Client: The target is a methyltransferase from Acidobacteriota, possibly one domain of it: MRIISGKFRSRSLKTPQGMDVRPSSDRLRETLFNVLASGYQLEDSRWIDLFAGTGAVGLEALSRGAGYIYFVEKAPKIARITQENVKSLDAQDQAEVLTSDANAGLRQLEGIDPVDYVFLDPPYREEGAYLGVLRILSDSPLLKPSAIVIAEHTKHFDPGDGVGALQRYRSLKQGDAVLSFYRRAT

The starting design is a 66-residue minibinder: SSYLRFLDSQYNALRDAAAEGRDPSILIRRLEILIAKAERHGKDNPDTPVGERTAQARELLARLQQ

Predicted complex (target, then binder):
């Protein structure tokens, strides 16, 4: 797994033992950031990367000019890999790794300067996690009014057109994966 | 520097949350993390003057712990 573009371009990320790095995951990240490069504000942006895994999405954002990433990863062994990847890129001053489930992680961030982006990619078997997280974010002070929430999901499960004030305004397919984009209704 | 602007932004958000009466236990934890990261940054970057920022953060932390 590699960073695609920006100041960390071509840098390898550590992955869990026995996990394959697939070209389709690199392709999905490229699609995401090509969209964000066109008409979105990435420079100095603040992100929450929920269900962070290796941190590939949040670290790609940093590579392309994001200012700060909060990584939330429930599994301690995976969170250590996230932290190792942050450290290997000398990105410790631009990142925090929380070893926590998504709900508890968001509570631990109460009082921060609000974020511009939230990315979520829960395990596909945990379909309820999409709704639960979107409900929390819907009226959360963690989000700037202009914040964008981005959910990665399979084409076989739709997290829906909206939850509370969050409304889906865009979706993009890449193979069997879909990116759904949400923002607050005015 | 951009790091000092980041510290100021985070401190201001936590100060404002404290003034609004948010749960002090979470704000205490956020302040402890902010201070620790700022002190590590200052150790690694001696030309970056974090001291006044960590001092004011410790003052707010002490007030919340009363």

How does it sit?

Consultant: The complexes are computer models, so every structure and binding outcome here is a prediction. Two binder helices lie against strands and loops of the target. From helix 1, Tyr3 rests on target Asp93, Phe6 on Tyr68, Ala13 on Asp113 and Leu14 on Gly111, while Ser9 and Gln10 form hydrogen bonds. From helix 2, Ile26 meets target Glu110, Arg30 and Ile33 meet Glu96, and Lys37 and His41 reach the stretch from Gln92 to Ala95.

Client: How should the first trial, Leu14Glu, rank against the starting design?

Consultant: Far below it in predicted binding. Leu14 lies against target Gly111, and with glutamate no reliable complex emerges. Glycine has no side chain to pair with a charge, and acidic Glu110 next door may repel the carboxylate.

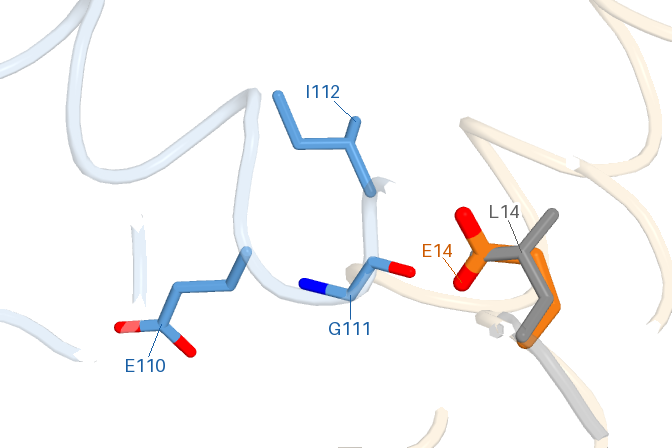
Leu14Glu overlaid on the earlier pose near target Glu110, Gly111 and Ile112, with the old side chain gray, the new orange and target residues blue. Throughout, dashed lines are the polar contacts of just the one model drawn; the text follows the consensus of the predictions, so the two can differ.

Client: Is binding lost with Leu14Ile?

Consultant: Yes, predicted binding declines. A hydrogen bond between binder and target backbones at Gly111 replaces leucine's packing there. Isoleucine is just as hydrophobic but branches nearer the backbone, so shape probably matters.

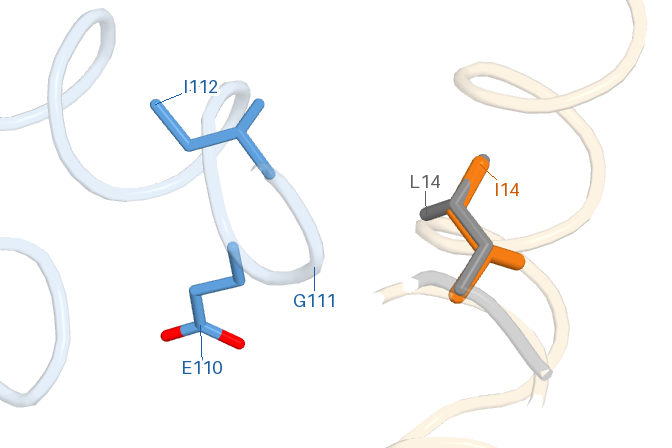
Leu14Ile beside target Glu110, Gly111 and Ile112.

Client: What is your verdict on Gln10Lys/Arg30Tyr?

Consultant: Strongly unfavourable; expected binding plunges, and the placement becomes uncertain. Gln10 hydrogen-bonds to target Tyr70, while Arg30 forms a salt bridge with Glu96 and leans on Leu109. Tyrosine cannot supply that charge, and lysine may be unwelcome near target Arg46. Either could be responsible.

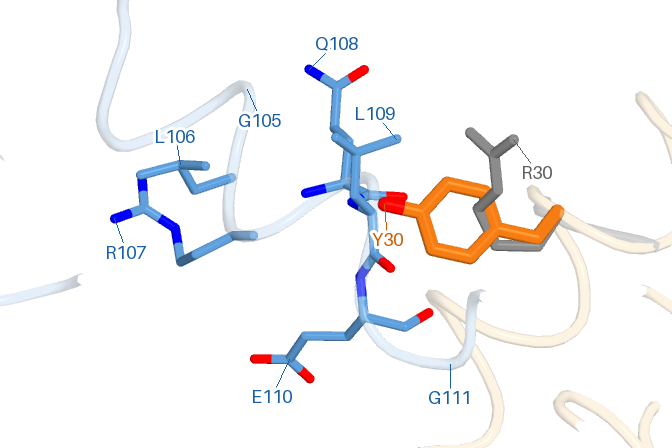
Arg30Tyr overlaid on the earlier pose, beside the target stretch from Gly105 to Gly111.

Client: How does Leu14Arg/Leu27Gln change affinity?

Consultant: The models suggest a steep fall, with no trustworthy pose. Leu14 covers target Gly111, and Leu27, on helix 2, only grazes Glu110 and Gly111. Making both polar may strip a hydrophobic patch from this loop or loosen the binder's own packing.

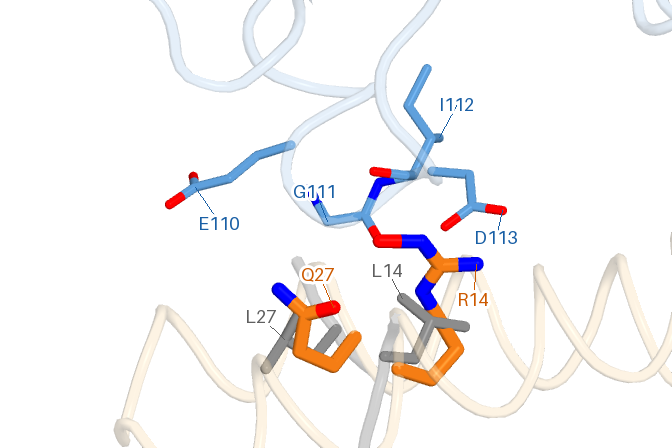
Leu14Arg/Leu27Gln near target Glu110, Gly111, Ile112 and Asp113.

Client: Where does Ala17Asn rank?

Consultant: About level with the start in predicted binding. On helix 1, alanine just brushes target Gly111. Asparagine settles against it, and binder Gln10 gains contact with Asp113. The extra contact brings no clear benefit, so the start remains the current lead.

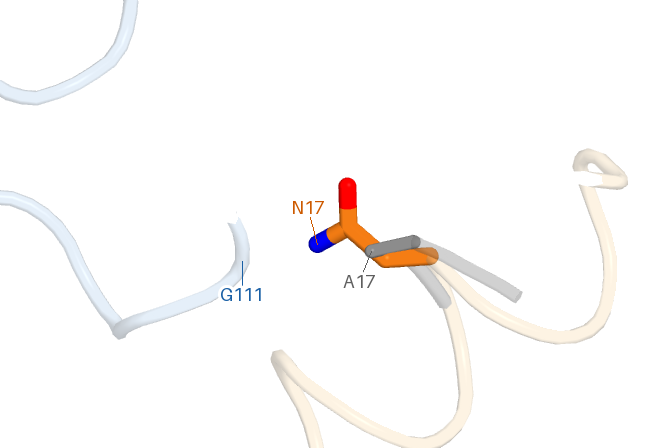
Ala17Asn beside target Gly111.

Client: Does Ser9Asp/Arg30Tyr cost binding?

Consultant: Yes, heavily, by prediction, and no dependable pose remains. Ser9 hydrogen-bonds to target Arg46 and Asp113; aspartate might suit the former but repel the latter. Tyrosine again removes the charge facing Glu96. That shared edit is a suspect, though it has not been tried alone.

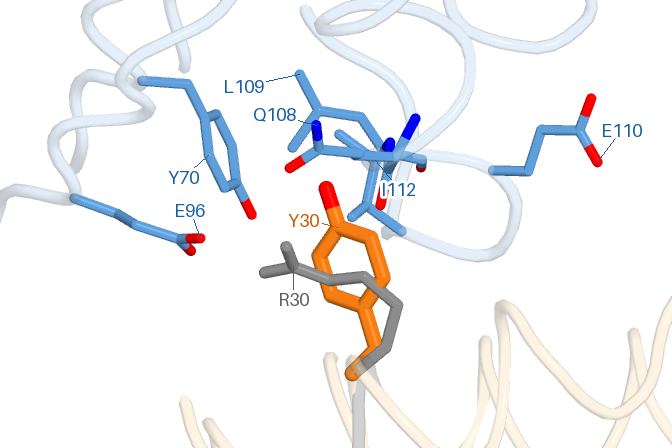
Arg30Tyr overlaid on the earlier pose near target Tyr70, Glu96 and Leu109.

Client: How would you judge Phe6Tyr?

Consultant: Unfavourable; computed binding goes down. Both rings lie against target Tyr68, so the contacts do not explain the drop. Possibly the added hydroxyl sheds water without adequate compensation.

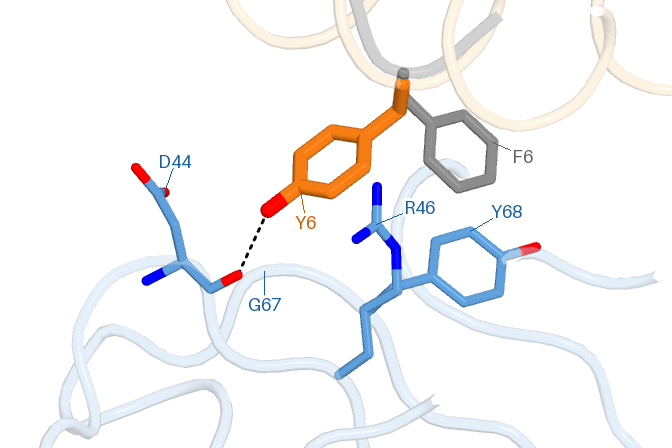
Phe6Tyr near target Asp44, Arg46, Gly67 and Tyr68.

Client: What does Gln10His/Leu14Pro do to affinity?

Consultant: It probably lowers it sharply. The starting residues engage target Tyr70 and Gly111, but the variant finds no convincing placement. Proline lacks the backbone hydrogen that a helix needs and may distort helix 1, while histidine may miss glutamine's hydrogen bond. Their effects cannot be separated.

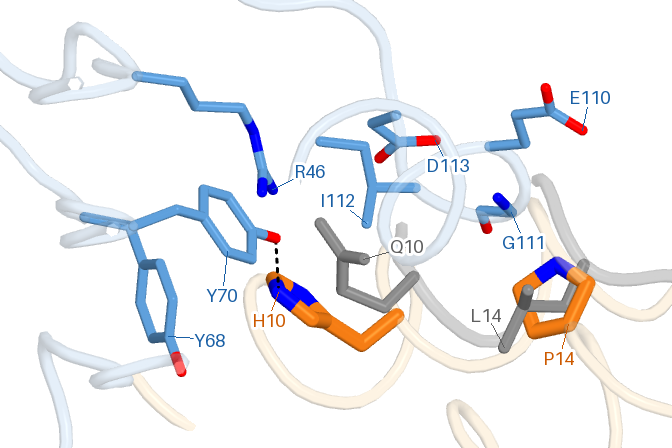
Gln10His/Leu14Pro near target Arg46, Tyr70, Gly111 and Asp113.

Client: How does Tyr3Phe/Arg30Lys compare with the current lead?

Consultant: It ranks far lower in modelled binding, with its position on the target unresolved. Tyr3 rests on target Asp93, and phenylalanine keeps that ring. Lysine keeps the charge facing Glu96, but is shorter than arginine and lacks its flat, hydrogen-bonding tip. Even conservative edits can be costly together.

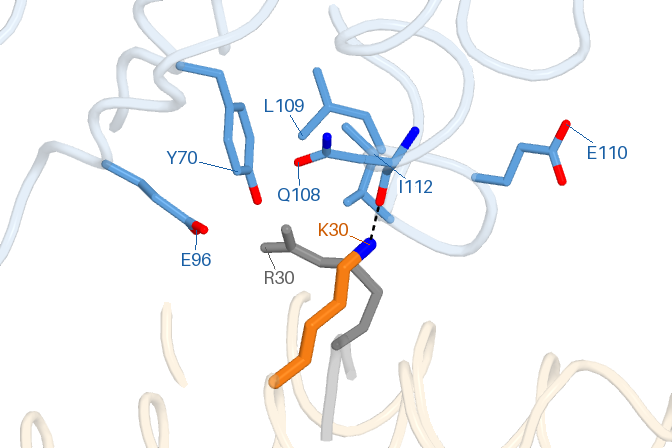
Arg30Lys near target Tyr70, Glu96 and Leu109.

Client: Is binding lost with Ala13Ser/Lys37Tyr?

Consultant: Yes, a large decline is predicted, and no clear pose emerges. Ala13 sits against target Asp113, and Lys37 hydrogen-bonds to the backbone of Gln92 and Ala95. A rigid tyrosine may be unable to copy lysine's reach to those carbonyls, and serine favours helices less than alanine. Both could contribute.

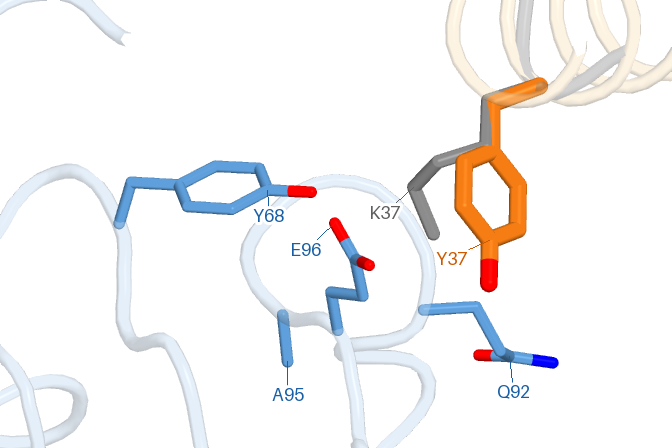
Lys37Tyr overlaid on the earlier pose near target Tyr68, Gln92, Ala95 and Glu96.

Client: What verdict does Gln10Glu get?

Consultant: Favourable; predicted binding goes up. Glutamate keeps glutamine's hydrogen bond to target Tyr70 and adds a salt bridge with Arg46, packing against Ile112 and a hydrogen bond to the backbone of Asp113. Nearly the same shape now carries a charge that complements the arginine, which likely explains the gain. This becomes the current lead.

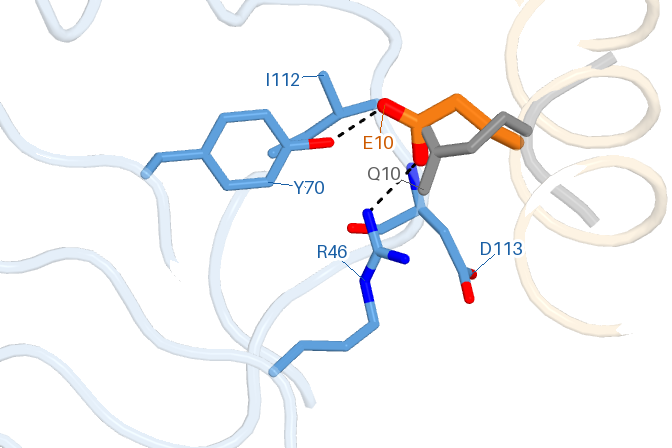
Gln10Glu among target Arg46, Tyr70, Ile112 and Asp113.

Client: On that lead, how does Phe6Tyr/His41Phe change affinity?

Consultant: It is expected to lower it greatly. Tyr6 retains the lead's packing on target Arg46 and Tyr68 and adds a hydrogen bond to Tyr68. Phe41, however, cannot form histidine's hydrogen bond with Asp93 and hardly reaches it. Binder Ile33 leaves target Glu96, and binder Lys37 trades the Gln92 and Ala95 backbone for a hydrogen bond to Tyr68 and a salt bridge with Glu96. Phe6Tyr already hurt alone, and unsettling helix 2 may compound it.

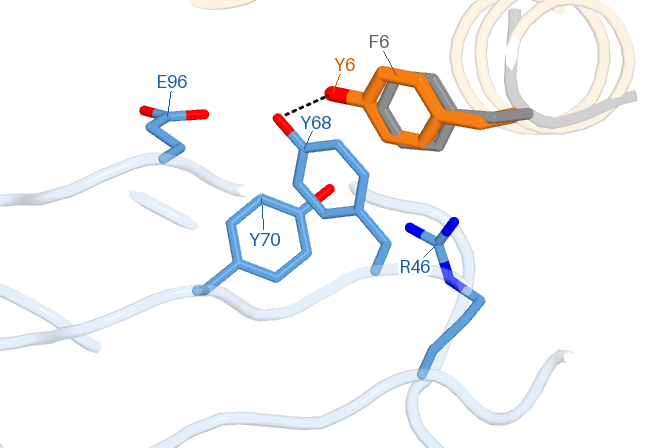
Phe6Tyr near target Arg46, Tyr68, Tyr70 and Glu96.

Client: How should Arg29Pro be ranked?

Consultant: Roughly level with the current lead, by prediction. Arg29 touches target Gln108, whereas proline makes no lasting contact, so that touch seems dispensable. Proline usually strains a helix, and the contacts do not explain this tolerance. The edit is not carried forward.

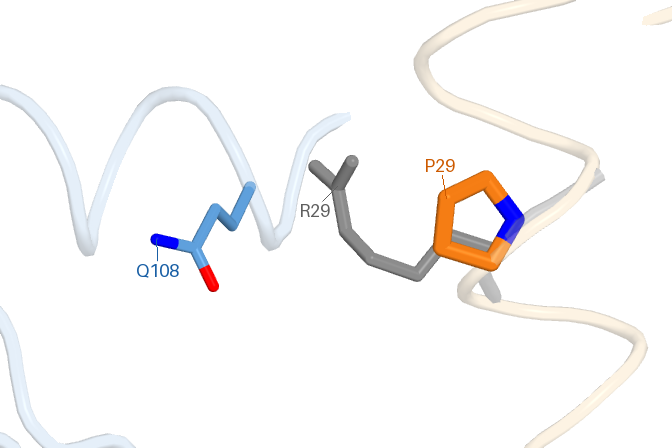
Arg29Pro near target Gln108.

Client: Does binding suffer with Leu14Tyr?

Consultant: Yes, modelled binding falls. The ring extends leucine's contact from target Gly111 to Ile112, but binder Glu10 loses its packing on Ile112, and Phe6 its packing on Arg46. The extra bulk may nudge helix 1 out of place.

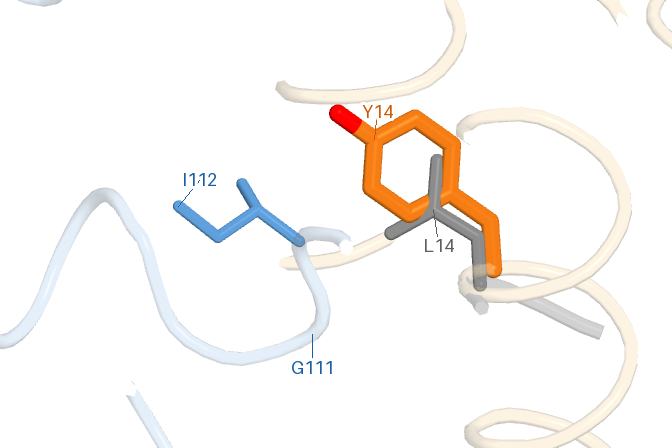
Leu14Tyr against target Gly111 and Ile112.

Client: And your verdict on Ser2Arg/Tyr3Phe?

Consultant: Favourable; predicted binding rises, making this the current lead. Ser2 has no consistent partner, whereas arginine forms salt bridges with target Glu43 and Asp44, despite the like charge of nearby Lys7. Phe3 rests on Asp93 as tyrosine did. Binder Ile26 also gains contact with target Gln108, and Lys37 a hydrogen bond to Tyr68. The salt bridges are a plausible cause, but neither edit is tested alone. Phenylalanine's acceptance here also casts suspicion on Arg30Lys in the earlier pair.

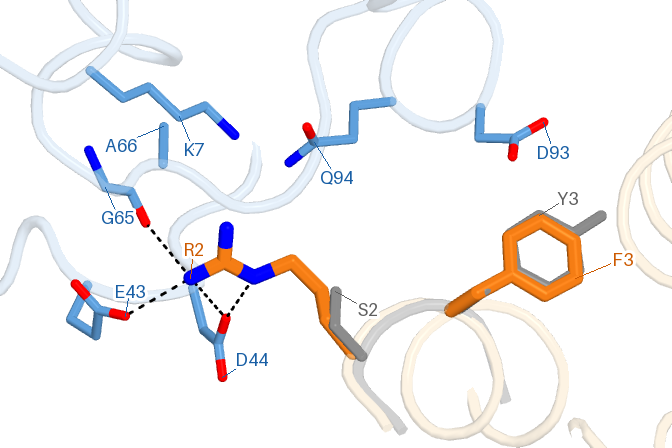
Ser2Arg/Tyr3Phe near target Lys7, Glu43, Asp44 and Asp93.

Client: Which design is best overall?

Consultant: The one carrying Ser2Arg/Tyr3Phe/Gln10Glu, which has a confidently modelled interface and far better predicted binding than the start: SRFLRFLDSEYNALRDAAAEGRDPSILIRRLEILIAKAERHGKDNPDTPVGERTAQARELLARLQQ

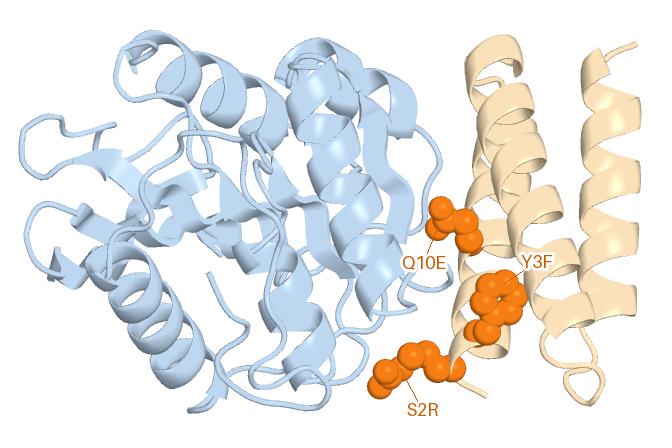
The final complex, with the target pale blue, the binder pale orange and side chains that differ from the start as orange spheres.

Client: So what does this target want from a binder?

Consultant: On helix 1, the predictions favour glutamate at binder position 10, facing target Arg46 and Tyr70, with phenylalanine at 6 against Tyr68 and leucine at 14 against Gly111. They also favour arginine at 2, reaching Glu43 and Asp44, together with phenylalanine at 3 on Asp93. Small residues at 9 and 13 sit against Asp113.

On helix 2, they favour keeping Arg30 for target Glu96, Lys37 for the Gln92 and Ala95 backbone, and His41 for Asp93, although that evidence comes only from paired edits. Binder Ile26 and Ile33 supply packing, and in the final model Arg5 and Arg40 pair with target Asp44 and Asp93. Positions 17 and 29 tolerate the edits tried.

The predictions argue against tyrosine at 6, against charge, extra bulk or altered branching at 14, and against replacing the polar anchors of helix 2 with tyrosine or phenylalanine. Added contact alone is not enough; the improvements come with complementary charges that leave the existing packing in place.